The target is the NrtR DNA-binding winged helix domain-containing protein from Pseudomonadota.

Target sequence: MPVDELKNYSLAFDHEKIITAALHRLRQKTMYSLLPVYCLPETFTHGQLLEATEVILGQSIQRKSLIRRFEASGMFEDTGESVATGTRKARLWRRKPNVDFHFFSRNLLTD

Starting antibody Fv, numbered sequentially along each chain: VH: EVQLQESGAELMKPGASVKISCKATGYTFTKYDIEWIKQRPGHSLEWIGEIEVSDGDGYYNEKVKGKVTFTADASSNTAYMQLSSLTSEDSAVYYCAREDRHNAYWGQGTTLTVSS VL: DIELTQSPATLSVTPGDSVSLSCRASQSVLDELHWYQQKSHESPRLLIKYITESASGIPSRFSGSGSGTDFTLSINSVETEDFGVYFCQQQFLSPVTFGGGTKLDIK

Modelled complex:
Amino acid sequence: MPVDELKNYSLAFDHEKIITAALHRLRQKTMYSLLPVYCLPETFTHGQLLEATEVILGQSIQRKSLIRRFEASGMFEDTGESVATGTRKARLWRRKPNVDFHFFSRNLLTD
Amino acid sequence: EVQLQESGAELMKPGASVKISCKATGYTFTKYDIEWIKQRPGHSLEWIGEIEVSDGDGYYNEKVKGKVTFTADASSNTAYMQLSSLTSEDSAVYYCAREDRHNAYWGQGTTLTVSS
Amino acid sequence: DIELTQSPATLSVTPGDSVSLSCRASQSVLDELHWYQQKSHESPRLLIKYITESASGIPSRFSGSGSGTDFTLSINSVETEDFGVYFCQQQFLSPVTFGGGTKLDIK
Repeated sequence: MPVDELKNYSLAFDHEKIITAALHRLRQKTMYSLLPVYCLPETFTHGQLLEATEVILGQSIQRKSLIRRFEASGMFEDTGESVATGTRKARLWRRKPNVDFHFFSRNLLTD
Repeated sequence: EVQLQESGAELMKPGASVKISCKATGYTFTKYDIEWIKQRPGHSLEWIGEIEVSDGDGYYNEKVKGKVTFTADASSNTAYMQLSSLTSEDSAVYYCAREDRHNAYWGQGTTLTVSS
Repeated sequence: DIELTQSPATLSVTPGDSVSLSCRASQSVLDELHWYQQKSHESPRLLIKYITESASGIPSRFSGSGSGTDFTLSINSVETEDFGVYFCQQQFLSPVTFGGGTKLDIK
């Protein structure tokens, strides 16, 4: 359900605050993890992950920054397949089975 | 040893086009992006964009859309940046760079002077 | 565009002094904050990546710290070869941006 439609359900002021807080938490988690991957199909491209991440964050990020985090996570594998994206092909990826979800520290990729 | 060697200084007139080259040695050229950075005299560094060498896809700073085109030639291990419709504001040193997780490697810079 | 504000603009010191250079981002850049040194008529040289990680061959007197929007480059016991301009760079948000620089001069 779109966020704007939630407002139309006659939300009390307290309920609107709760929804706004949840969106803020989602955006914070998206900055420190690859959580947007759960919004994607089982197989996906780096471009799909970037788009989902940018939609959730509401701003553009560096593709290389996202790809570095993607590769560092160890959570994903190359399917060996590609999909057409206009005049080019993009590699398809999927989550590895039985790999723990990787959360970055509040300073991503630092320890 | 990773090295990036840029083409020599250019003196150009307004309205012309120029193509600056960046030859890479010491690594597998197609494994890394090439970034391009501008530095005008007395100014800081300005990111122009990058080319994903493996695919030929360019990613540009919005400020330079329509002015700059990136290309790469894997057979010669060389990346190119073309600037069109030159003005005096394009007078600068232009760097190519390649980075990885731990390090960054920069060309020596190409000085472009645009004067009438 | 993300602004990186460096201060001071110029810092005059005697060799042997220890100094701190500030970089403040207009919004969070996570850990994608890097430091470069540039000497007159030379290409930029990477010092520190990801706030704290020294690049290869960088003397241990250079160190970085900070988080989120406030970052510091520290030089412990400045040497004559350290004079030049220092830039911070963020690589999280598009476009990549650099700070205006801090010039480190001999007093």

Every structure and outcome here is a computational prediction, not an experimental measurement.

What happens when the starting design takes heavy-chain Glu99 to Gly and light-chain Asp31 to Asn?

Result: Predicted affinity is far lower, and the starting design remains the working design. Glu99 formed salt bridges with target Lys64 and Arg68, while Asp31 lay against target Asn107. Losing those charge pairs is a plausible cause, but this candidate cannot be placed reliably on the target.

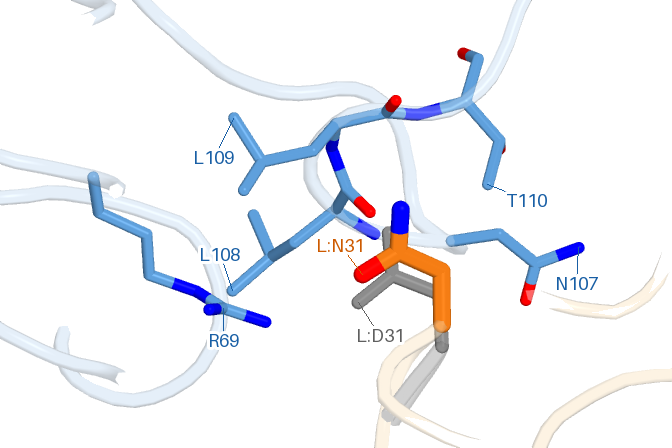
Light-chain Asp31 to Asn, overlaid on the earlier pose near target Asn107 and Leu109, with the old side chain gray, the new orange and target residues blue. These views use one predicted model apiece and draw its polar contacts as dashes; the description keeps to bonds found in a majority of the models.

How does a candidate fare with heavy-chain Arg101 to Asn, plus light-chain Leu93 to Thr and Val96 to Phe?

Result: It ranks far lower and is dropped. Arg101 hydrogen-bonded to the backbone of target Leu109, while Leu93 and Val96 rested against target Gln59 and Gln62, respectively. Without a dependable new pose, the contacts cannot explain the decline.

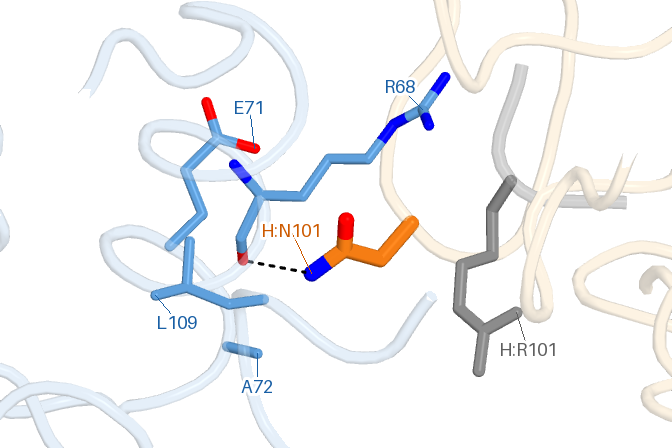
Heavy-chain Arg101 to Asn, with target Arg68 and Leu109.

What follows from heavy-chain Asp57 to Glu with light-chain Leu93 to Tyr?

Result: The modelled interface improves, and this becomes the working design. Tyr93 keeps leucine's contact with target Gln59 and also reaches target Ile61. Glu57 only grazes target Arg88, where aspartate made a salt bridge. The aromatic ring's broader packing may outweigh that loss, though neither substitution is tested alone.

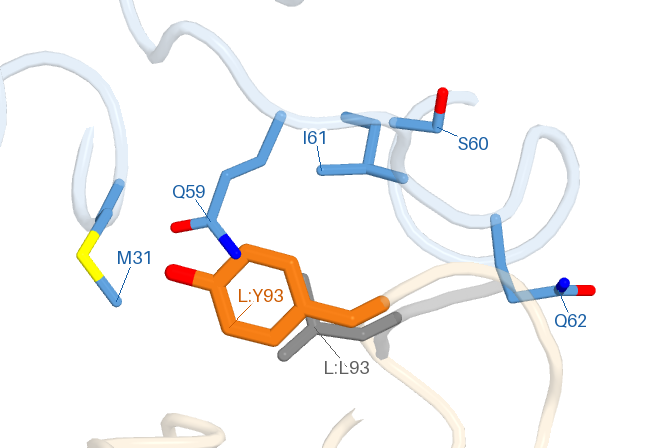
Light-chain Leu93 to Tyr, with target Gln59 and Ile61.

What about reverting heavy-chain Glu57 to Asp while changing light-chain Ser94 to Ile?

Result: This candidate ranks lower, so neither substitution stays. Asp57 restores the salt bridge with target Arg88. Ile94 keeps the backbone hydrogen bond to target Ser60 but lacks serine's bonds to target Gln62 and the Ile61 backbone, suggesting that nonpolar bulk is a poor replacement for the hydroxyl.

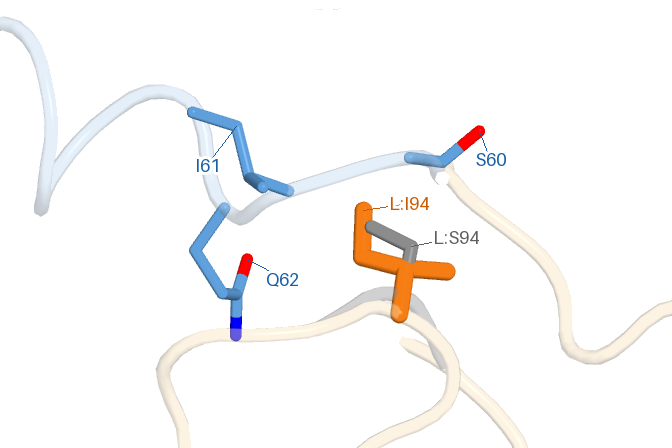
Light-chain Ser94 to Ile, with target Ser60, Ile61 and Gln62.

What is the effect of heavy-chain Glu52 to Asp, together with light-chain Leu30 to Asn and Ser94 to Gly?

Result: The modelled interface deteriorates sharply, and the working design stands. Asp52 still pairs with target Arg63, but polar Asn30 gives up leucine's packing against target Met31 and Tyr32. Gly94 retains only the backbone bond to target Ser60. Either light-chain loss could contribute.

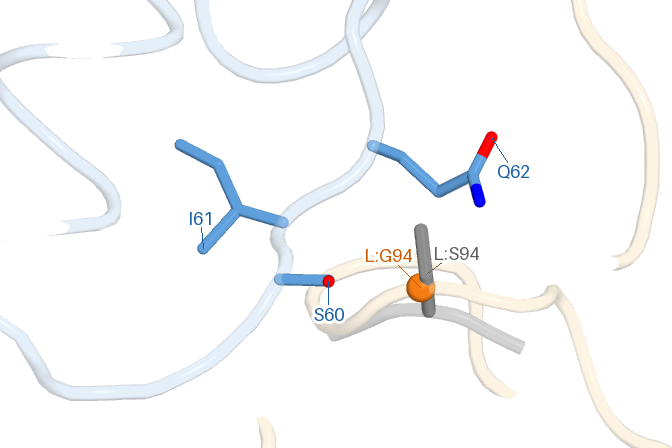
Light-chain Ser94 to Gly, with target Ser60, Ile61 and Gln62.

What does light-chain Gln27 to Ala do on its own?

Result: Predicted affinity is essentially unchanged, and Gln27 stays. Its hydrogen bond to target Gln59 disappears in the candidate, while light-chain Glu32 gains a salt bridge with target Arg69. The bond appears dispensable or readily offset.

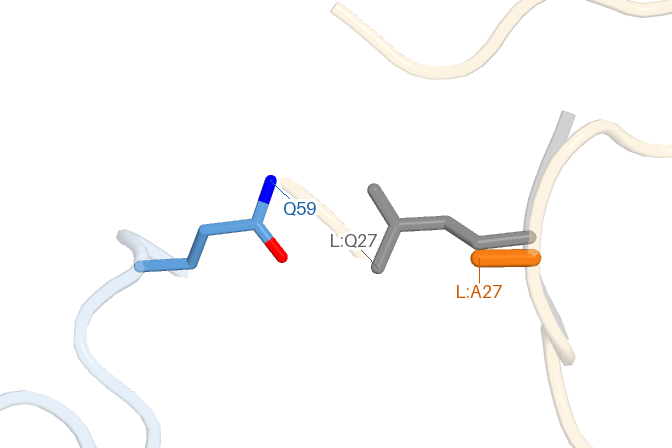
Light-chain Gln27 to Ala, with target Gln59.

Where does a candidate rank with heavy-chain Gly56 to Val and Tyr59 to Met, plus light-chain Phe92 to Pro?

Result: It ranks lower and is set aside. Val56 loses a glancing contact with target Arg88, and Met59 loses tyrosine's packing against target Arg63, whose salt bridges to heavy-chain Asp33 and Glu50 also vanish. Pro92 keeps the backbone bond to target Gln62 but no longer covers target Leu57 and Ile61. Both aromatic rings may therefore be useful.

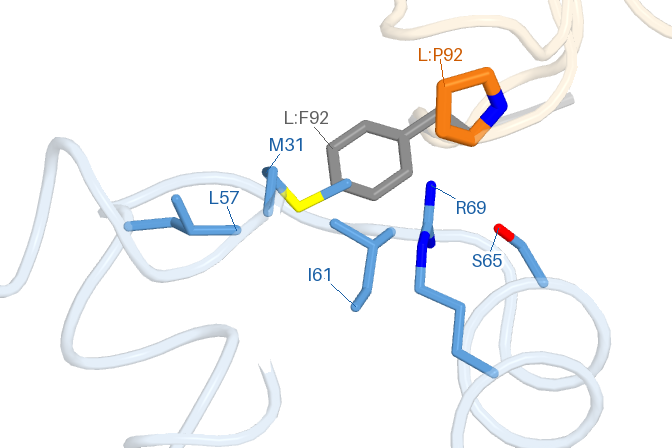
Light-chain Phe92 to Pro, with target Met31, Leu57 and Ile61.

What comes of heavy-chain Val53 to Pro and Arg101 to Asn, with light-chain Tyr93 to Ala?

Result: Predicted affinity is much lower, and none is kept. Val53 had no stable target contact, Arg101 only skimmed target Leu109 through Asp111, and Tyr93 packed against target Gln59 and Ile61. Removing the ring or distorting a loop with proline could matter, but no trustworthy pose emerges to check either idea.

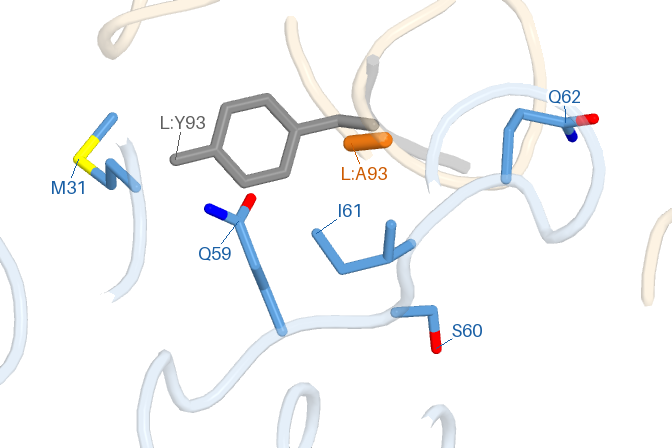
Light-chain Tyr93 to Ala, with target Gln59 and Ile61.

How do heavy-chain Asp55 to Trp and light-chain Leu30 to Ile affect the design?

Result: The candidate ranks higher and becomes the working design. Trp55 still lies against target Arg88, though the backbone hydrogen bond there is lost, and heavy-chain Glu52 gains a salt bridge to that arginine. Ile30 preserves the nonpolar contact with target Met31 and Tyr32. Tryptophan's broad face may suit arginine, but the substitutions' contributions cannot be separated.

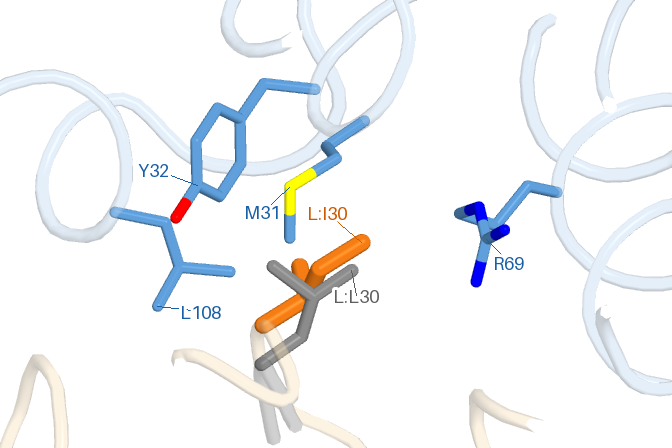
Light-chain Leu30 to Ile, with target Met31 and Tyr32.

What if heavy-chain Glu52 to Asp is paired with light-chain Ser94 to Thr?

Result: The pair ranks far lower and is discarded. The shorter Asp52 loses the salt bridges to target Arg63 and Arg88. Thr94 keeps the bonds to the target Ser60 and Ile61 backbones but not the one to Gln62. Reach and hydroxyl placement may both matter, although aspartate did reach Arg63 in an earlier candidate.

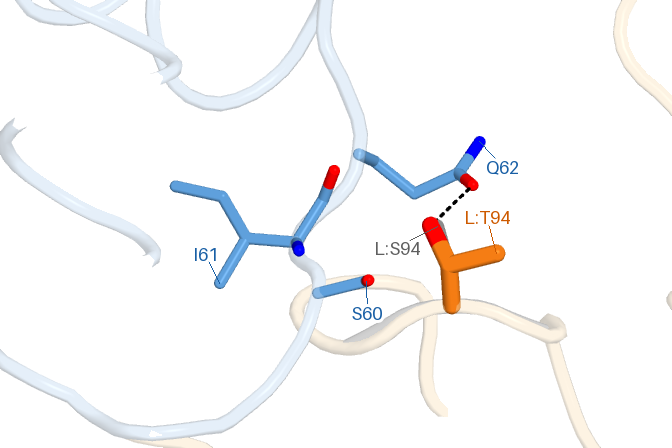
Light-chain Ser94 to Thr, with target Ser60, Ile61 and Gln62.

How does light-chain Gln91 to Arg fare alone?

Result: Predicted affinity is higher, and Arg91 joins the working design. Like glutamine, it only brushes target Gln62 and Ser65. Light-chain Glu32 gains packing against Ser65, while heavy-chain Glu35 and Glu50 lose salt bridges to target Lys64. The gain belongs to this substitution, but the contacts do not explain it.

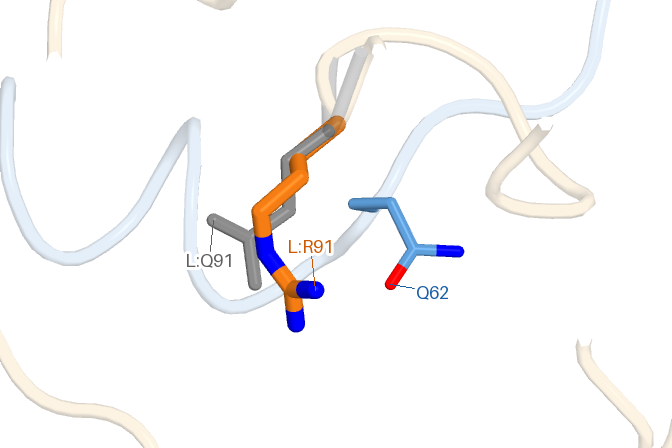
Light-chain Gln91 to Arg, with target Gln62.

What happens with heavy-chain Glu50 to Asp and light-chain Ser28 to Pro?

Result: The ranking is about level, so the working design is retained. Asp50 keeps the salt bridge to target Arg63, while Pro28 loses serine's hydrogen bond to target Tyr32. Target Lys64 gains a salt bridge with heavy-chain Asp33 but also sits near the positive light-chain Arg91. These shifts may roughly cancel.

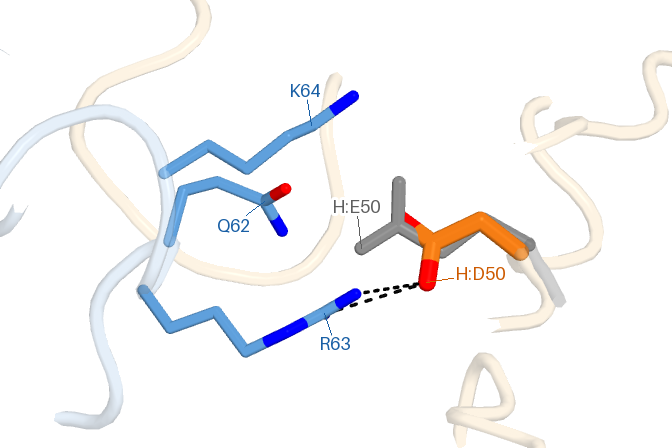
Heavy-chain Glu50 to Asp, with target Arg63 and Lys64.

What is the outcome of light-chain Glu32 to Tyr?

Result: The modelled interface deteriorates greatly, so Glu32 stays. Glutamate hydrogen-bonded to and packed against target Ser65, whereas the candidate has no reliable placement. A bulky, neutral ring probably fits poorly beside this positively charged target helix.

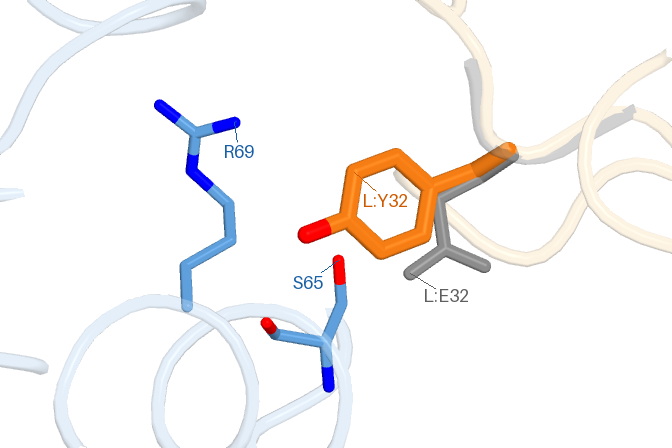
Light-chain Glu32 to Tyr, overlaid on the earlier pose near target Ser65 and Arg69.

What follows from heavy-chain His102 to Tyr, with light-chain Ser28 to Ala and Asp31 to Asn?

Result: The modelled interface improves, and all three are carried forward. Asn31 settles against target Leu109, where aspartate only grazed its neighbours. Ala28 gives up the hydrogen bond to target Tyr32, and neither His102 nor Tyr102 makes lasting target contact. Heavy-chain Asp33 and Glu50 gain salt bridges to target Lys64, which may help. Since Asn31 is tolerated here, losing heavy-chain Glu99 looks the likelier cause of the first candidate's decline.

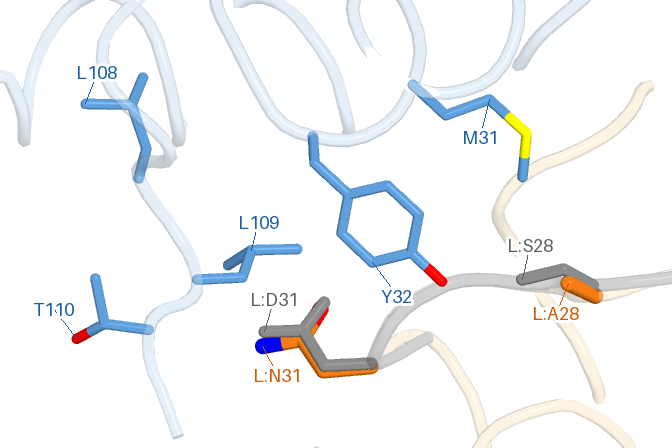
Light-chain Asp31 to Asn and Ser28 to Ala, with target Tyr32 and Leu109.

How does the design respond to light-chain Asn31 to Arg and Pro95 to Leu?

Result: Predicted affinity is far lower, and neither is adopted. Asn31 lay against target Leu109, and Pro95 lightly contacted target Gln62. Arginine may be too large, or proline may brace the loop carrying light-chain Ser94, but the candidate's pose is too uncertain to tell.

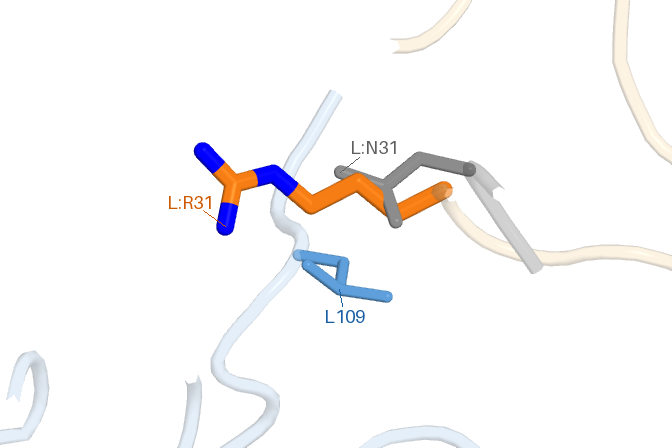
Light-chain Asn31 to Arg, overlaid on the earlier pose near target Leu109.

The best design overall ranks far higher than the start and has a confidently predicted interface. It carries heavy-chain Trp55, Glu57 and Tyr102, and light-chain Ala28, Ile30, Asn31, Arg91 and Tyr93.

Final sequence: VH: EVQLQESGAELMKPGASVKISCKATGYTFTKYDIEWIKQRPGHSLEWIGEIEVSWGEGYYNEKVKGKVTFTADASSNTAYMQLSSLTSEDSAVYYCAREDRYNAYWGQGTTLTVSS VL: DIELTQSPATLSVTPGDSVSLSCRASQAVINELHWYQQKSHESPRLLIKYITESASGIPSRFSGSGSGTDFTLSINSVETEDFGVYFCQQRFYSPVTFGGGTKLDIK

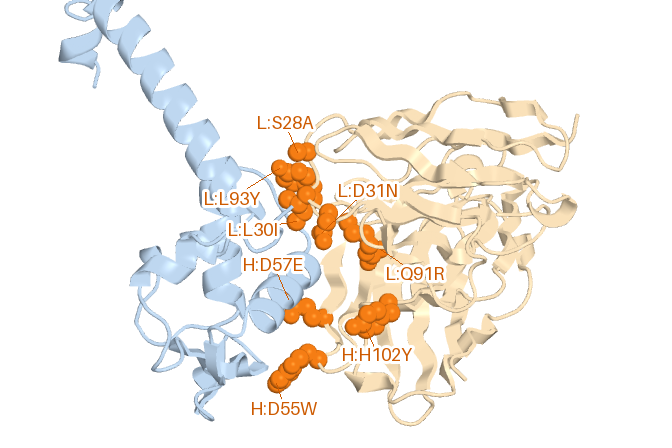
The whole final complex, with the target pale blue, the binder pale orange and side chains that differ from the start as orange spheres.

The predictions favor acidic heavy-chain residues facing the target's positive charges: Asp33 and Glu50 for target Arg63 and Lys64, Glu52 for Arg63 and Arg88, and Glu99 for Lys64 and Arg68. Heavy-chain Glu57 also pairs with target Arg88 in the final model, while aromatic Trp55 and Tyr59 rest against target Arg88 and Arg63, respectively.

On the light chain, they favor aromatic Phe92 and Tyr93 around target Ile61, a branched nonpolar residue at position 30 against target Met31 and Tyr32, Glu32 at target Ser65, and small, polar Ser94 bonding along target Ser60 through Gln62. Light-chain Arg91 is preferred to glutamine for unclear reasons.

The clearest substitution to avoid is light-chain Glu32 to Tyr. Replacing light-chain Ser94, shortening heavy-chain Glu52, removing heavy-chain Glu99 or Arg101, and stripping away the contacting aromatic rings also accompany lower predicted affinity, though each appears only alongside other substitutions.